**Interviewer:** The target is a translation elongation factor EFG/EF2 domain-containing protein from Nocardiopsis.

Target sequence: MGDPLPPLPRPVRGVHVRAVLQTACPGYFALVWLDAEPGHGGTDMEFADGLPDTSPREFLPAEFRSAFAKGVREGLARLGGGRSPYAVRIVLRDALWSEIDSNTRSFEAAGGYAATEILACVREGRDPRPAGLGARPDRPAPAMPRDHRRARTYPDAGPTD

Starting minibinder: PYSQKELDFFEKKGILFQIFLSNLFEFLEKNGIKSPEEIKKKLDRFLESFFFIFKEDYEDLIQ

Predicted starting complex, target first:
């Protein structure tokens, strides 16, 4: 709607967001690793799966992926005063979810944290820091779970790793 | 030997682990999940997610 959006001014790579609250009650659980790239101007957000197709494990259930995308889109619009300030391409690199603690709200919240961090990086001219509920912004982002799975999935001597 | 700070951390995480594991089995029971393959899949997911956070929180504790 309206004029084409300017692309994100530069890539924001290595974004990690966390929406984790572990209590005795149902809480929040979403961890997402992503890159943000300049988009193409015809849409406010493109969403791509950047995982290699070499793992039998499901990357992220469709409902959580959709919730994350929704959270990013709505976050960009909110922070841009009603519409995203940029056209952005989100490349999903990895995620963790829990059968018990994850819900669509966890991933929507994580999406909002991602939008906030992406725009802050552009505005402040800095690299991303871990963001969101339970994140440690003064520490490096943790290694993606797929790095551990890559070590385990090599078909070497047998099925027992 | 572990410091008292580490022992307190292990105790807190152990309590949470027991609660979450109990919640998982209650979920499995309520939803009639009896296939060993599906039970293992859900248990593996739970363990990966729980211990990912455990490792991060522990590394934060000792640094």
């Amino acid at each position: 709607m309206g004029d084409p959006l300017p692309p994100l001014p530069r890539p924001v790579r290595g974004v990690h967001v966390r929406a984790v609250l572990q209590t005795a009650c149902p809480g929040y659980f979403a961890l997402v690793w992503l890159d943000a790239e300049p988009g193409h101007g015809g849409t406010d957000m493109e969403f791509a799966d950047g995982l290699p197709d070499t793992s039998p494990r499901e990357f992220l259930p469709a409902e959580f992926r959709s919730a994350f995308a929704k959270g990013v889109r709505e976050g960009l619009a909110r922070l841009g005063g009603g519409r995203s300030p940029y056209a952005v391409r989100i490349v999903l690199r990895d995620a963790l979810w829990s059968e018990i603690d994850s819900n669509t709200r966890s991933f929507e919240a994580a999406g909002g944290y991602a939008a906030t961090e992406i725009l802050a990086c552009v505005r402040e001219g800095r690299d991303p820091r871990p963001a969101g509920l339970g994140a440690r912004p003064d520490r490096p982002a943790p290694a993606m779970p797929r790095d551990h799975r890559r070590a385990r999935t090599y078909p070497d001597a047998g099925p027992t790793d | 030997p572990y410091s008292q700070k580490e022992l307190d951390f292990f105790e807190k995480k152990g309590i949470l682990f027991q609660i979450f594991l109990s919640n998982l089995f209650e979920f499995l029971e309520k939803n009639g999940i009896k296939s060993p393959e599906e039970i293992k899949k859900k248990l593996d997911r739970f363990l990966e997610s729980f211990f990912f956070i455990f490792k991060e929180d522990y590394e934060d504790l000792i640094q």

All structures and effects here come from computation, not from experiment.

Would you expect the binder replacements R45A and E59D to destabilise the complex?

**Designer:** Yes, it is likely much less stable. In the starting binder, Arg45 rests against the target's Trp97, while Glu59 only grazes target Arg139. The variant has no reliable binding pose. Losing the long arginine is the likelier cause, though this step cannot separate the two.

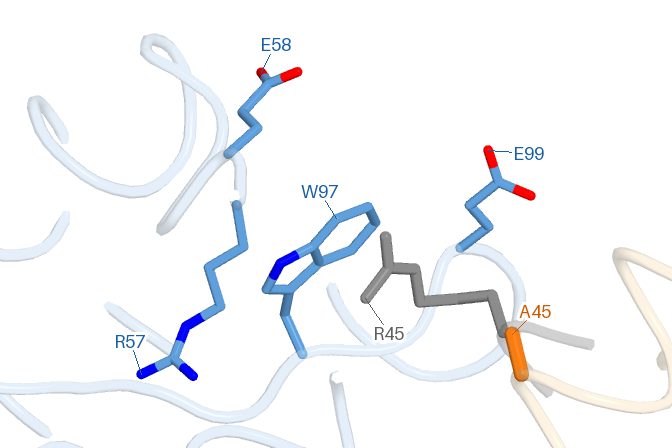
R45A near target Arg57, Glu58, Trp97 and Glu99, with the old side chain gray, the new one orange and the target's residues blue. Here and below, any dashes link polar atoms that lie close in one sampled model; the text counts only contacts that most of the models share.

**Interviewer:** For N23Q with S49N, which way does binding move?

**Designer:** Upward: predicted binding improves. Like the serine, binder Asn49 touches target Phe29 and hydrogen-bonds to the Trp97 backbone. Binder Gln23 brushes target Ala24 as well as Ile100. Elsewhere, binder Arg45 gains a salt bridge to target Glu99, while binder Asp57 loses one to target Arg18, so the benefit may be indirect. This variant becomes the parent, the best design so far, on which further replacements build.

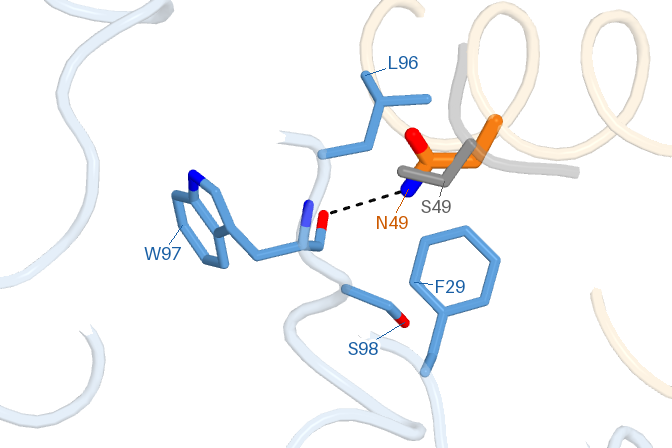
S49N beside target Phe29, Leu96, Trp97 and Ser98.

**Interviewer:** Estimate whether S35D with F52A improves, impairs or maintains binding.

**Designer:** It likely impairs binding severely, leaving no credible pose. Binder Ser35 lies in a loop without steady target contact, but Phe52, on the second helix, nestles among the target's Leu31, Trp33, Leu96, Pro142 and Pro145. Alanine probably leaves that hydrophobic patch uncovered.

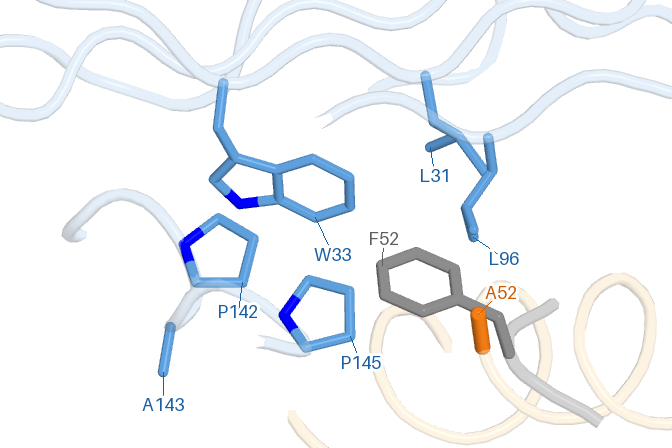
F52A among target Leu31, Trp33, Leu96 and Pro142.

**Interviewer:** Is F52K with D60A affinity-enhancing, affinity-reducing or neutral?

**Designer:** Strongly affinity-reducing, by prediction, and the binder cannot be placed reliably. Lysine brings a charge to that same hydrophobic patch, while alanine removes binder Asp60's salt bridges to target Arg136 and Arg139. Burying the charge is plausibly the greater cost.

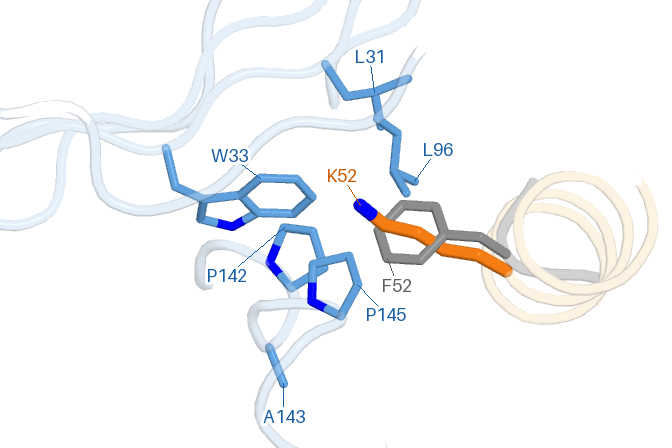
F52K overlaid on the parent's pose, near target Leu31, Trp33 and Leu96.

**Interviewer:** How do I53N and D60R change affinity?

**Designer:** They probably lower it sharply, and no dependable pose emerges. Binder Ile53 sits against target Val20, Phe29 and Leu31, a greasy setting for polar asparagine. An arginine at binder position 60 would face two target arginines. Either mismatch could be responsible.

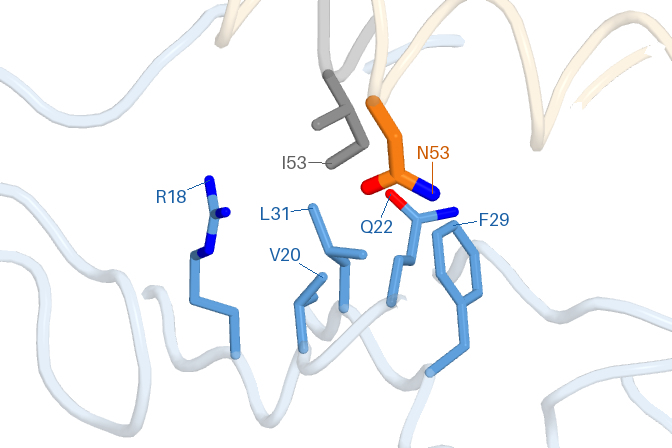
I53N overlaid on the parent's pose, near target Val20, Phe29 and Leu31.

**Interviewer:** Would you expect F20V with E48G to destabilise the complex?

**Designer:** No, stability likely stays about the same, and the parent is kept. Binder Phe20's contact with target Gln22 disappears, as do binder Glu48's packing against target Leu96 and its salt bridge to Arg149. These may matter little, or new contacts from the binder's first helix to target Ala24 and Ile100 may compensate.

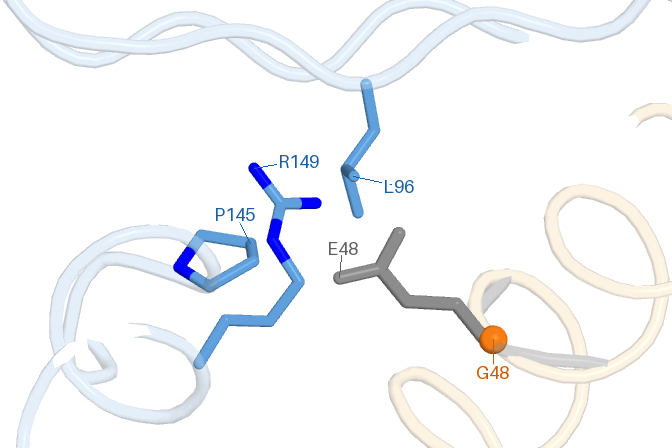
E48G beside target Leu96, Pro145 and Arg149.

**Interviewer:** For R45L alone, what is the direction of any change?

**Designer:** Steeply downward in the prediction, with no trustworthy pose. The parent's Arg45 both lies against target Trp97 and pairs with Glu99. Leucine keeps some hydrophobic bulk, so the arginine's reach and charge appear to be what matters.

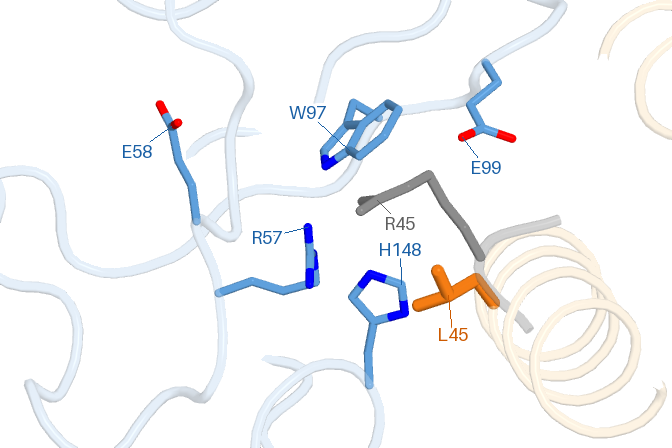
R45L near target Arg57, Glu58, Trp97 and Glu99.

**Interviewer:** Does F20Q with F52V improve, impair or maintain binding?

**Designer:** It likely impairs it. Binder Gln20 loses the contact with target Gln22 and only brushes Asp101. Binder Val52 keeps target Leu96 but no longer reaches Leu31, Trp33, Pro142 or Pro145. Valine is hydrophobic but probably too small for this patch, though F20Q may also contribute.

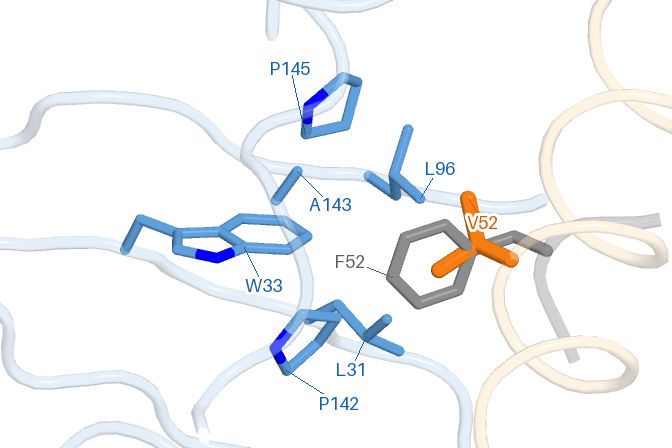
F52V among target Leu31, Trp33, Leu96, Pro142 and Pro145.

**Interviewer:** How would you classify R45F with N49Y?

**Designer:** As strongly affinity-reducing in the model. Binder Phe45 still meets target Trp97 but cannot form the Glu99 salt bridge. Binder Tyr49 touches target Phe29, Trp97 and Ser98, trading the hydrogen bond to the Trp97 backbone for one to Ser98. The extra packing apparently cannot repay what is lost.

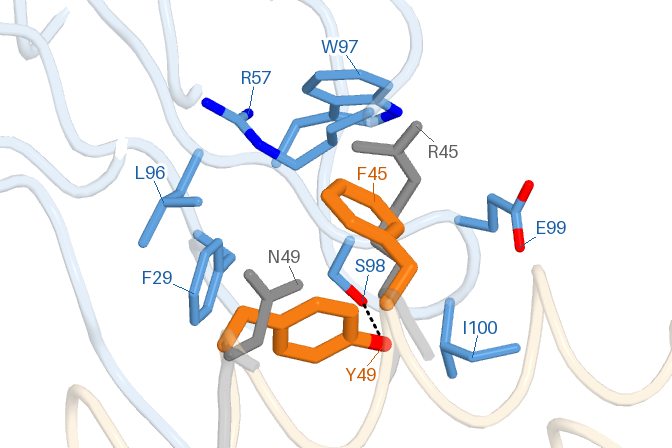
R45F and N49Y with target Phe29, Trp97, Ser98 and Glu99.

**Interviewer:** How do F27I and R45I change affinity?

**Designer:** They probably lower it greatly. Binder Ile27 only skims target Glu99 and Ile100, where phenylalanine makes firm contact. Binder Ile45 hardly reaches target Trp97 and loses the salt bridge. Both may contribute, though the result fits the other replacements of Arg45.

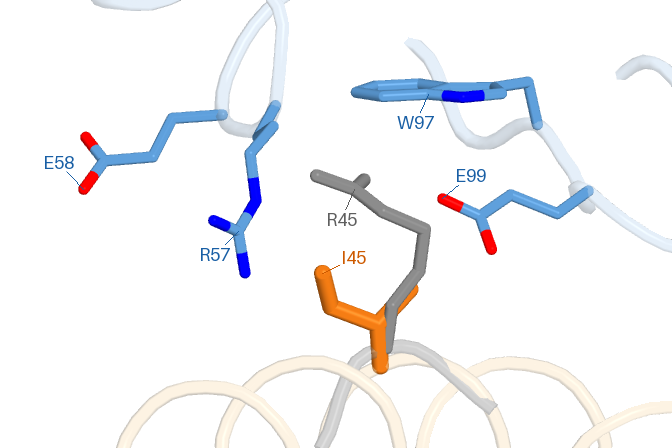
R45I near target Arg57, Trp97 and Glu99.

**Interviewer:** Would you expect F27L with I53V to destabilise the complex?

**Designer:** No, it is likely stabilised, and both join the parent. The smaller side chains actually touch less: binder Leu27 keeps target Glu99, and binder Val53 keeps target Phe29. However, binder Gln23 now settles against target Ile100, and binder Lys41 and Asp57 form salt bridges to target Glu58 and Arg18, respectively. The helices may seat better, but neither replacement can be credited alone.

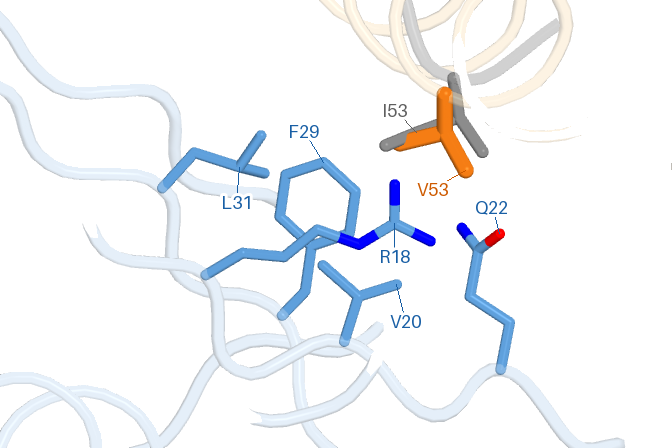
I53V among target Arg18, Val20, Phe29 and Leu31.

**Interviewer:** For F20K, which way does binding go?

**Designer:** Upward: predicted binding improves greatly. On the binder's first helix, Phe20 simply leans on target Gln22. Lysine instead hydrogen-bonds to the backbone of target Thr23 and Cys25 and forms a salt bridge with Asp101. Its flexible, positively charged side chain seems well matched to these loops, even though binder Lys41 loses its salt bridge. F20K is carried forward.

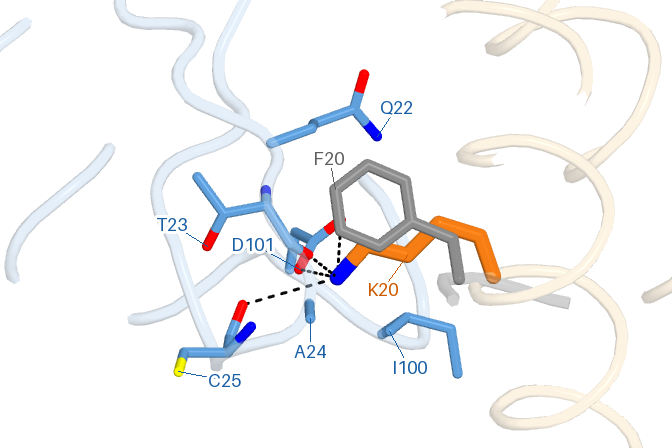
F20K with target Gln22, Thr23, Cys25 and Asp101.

**Interviewer:** What is your estimate for E56Q?

**Designer:** It likely impairs binding. Binder Glu56 forms a salt bridge with target Arg18, makes a backbone hydrogen bond with Arg139 and touches Pro142. Glutamine manages only a hydrogen bond to Arg18. Since the shapes are similar, the negative charge seems important.

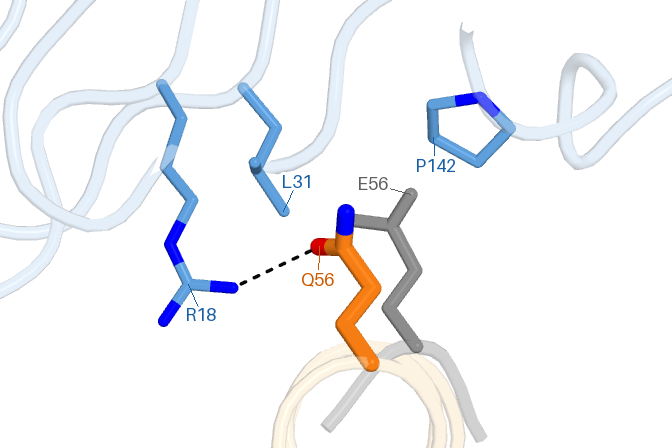
E56Q beside target Arg18, Leu31 and Pro142.

**Interviewer:** Classify L24G: enhancing, reducing or neutral?

**Designer:** Predicted to be severely affinity-reducing, with no convincing pose. Binder Leu24 lies against target Glu99 and Ile100. Glycine removes that packing and may also loosen the first helix.

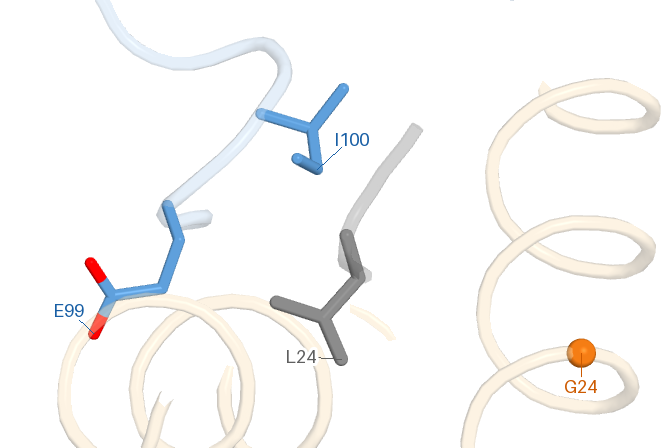
L24G overlaid on the parent's pose, beside target Glu99 and Ile100.

**Interviewer:** How do D60N and Q63N change affinity?

**Designer:** They probably leave it about the same, so the parent stays. Binder Asn60 gives up the salt bridge to target Arg136 but still touches it and adds a backbone hydrogen bond. Binder Asn63 rests against target Arg139, which glutamine only grazes. The charge at position 60 looks dispensable.

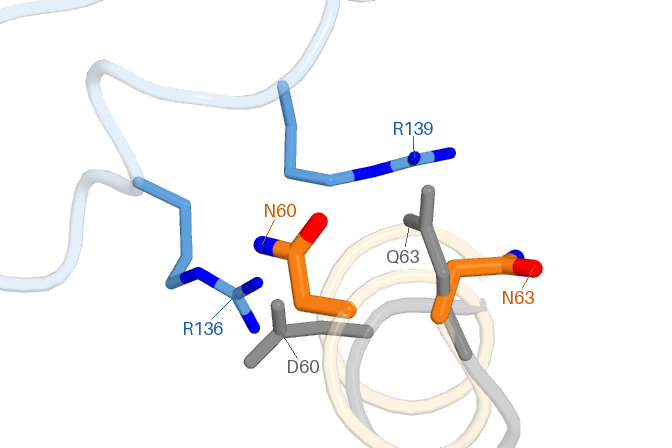
D60N and Q63N with target Arg136 and Arg139.

**Interviewer:** Would you expect D44F with L47D to destabilise the complex?

**Designer:** Yes, it is likely far less stable, and the pose becomes uncertain. Neither binder residue steadily touches the target in the parent, so contacts do not explain this. Aspartate in place of Leu47 might disturb the binder's own fold.

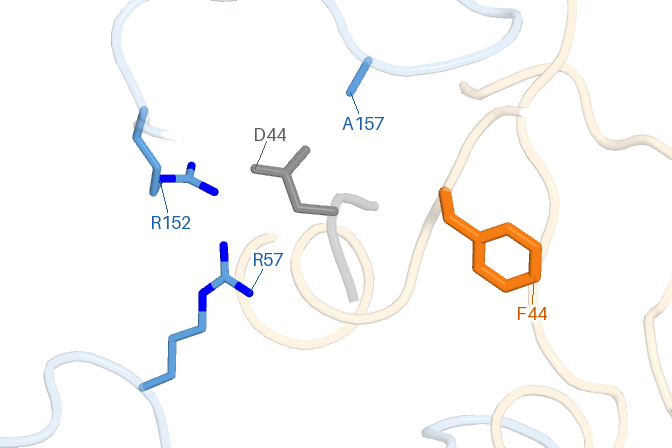
D44F overlaid on the parent's pose, with target Arg57, Arg152 and Ala157.

**Interviewer:** For D60G, what is the direction of any change?

**Designer:** Predicted binding stays about level, and the parent is retained. Glycine loses the salt bridge and nearly all contact with target Arg136, at no evident cost. That suggests F52K is the main problem in its pairing with D60A.

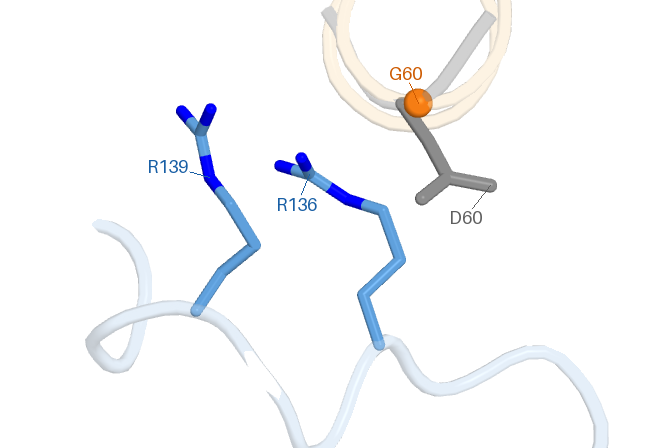
D60G beside target Arg136 and Arg139.

**Interviewer:** Which design ranks best overall?

**Designer:** The one carrying F20K, N23Q, F27L, S49N and I53V. It is predicted to bind far better than the start, with a confidently modelled interface.

Its sequence: PYSQKELDFFEKKGILFQIKLSQLFELLEKNGIKSPEEIKKKLDRFLENFFFVFKEDYEDLIQ

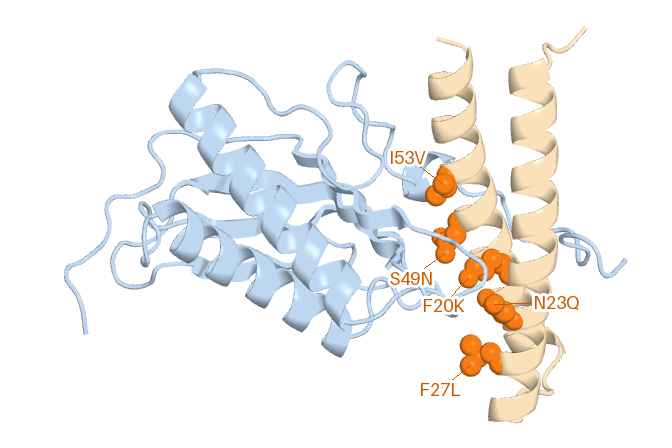
The final complex, with the target pale blue, the binder pale orange and side chains that differ from the start as orange spheres.

**Interviewer:** What does this target want from a binder?

**Designer:** On the binder's first helix, the predictions favor lysine at 20 for target Asp101 and the nearby loop backbone, and leucine at 24 against target Glu99 and Ile100. On the second, they favor arginine at 45 for target Trp97 and Glu99, a large hydrophobic ring at 52 for the patch around target Trp33, and an acidic residue at 56 facing target Arg18. Binder Gln23 with Asn49, and Leu27 with Val53, are favored as pairs, while positions 48, 60 and 63 appear more tolerant.

The predictions argue against replacing binder Arg45, stripping Leu24 to glycine or neutralising Glu56. With less certainty, because these changes come in pairs, they also disfavor small or charged residues at 52, a polar one at 53 and an acidic one at 47.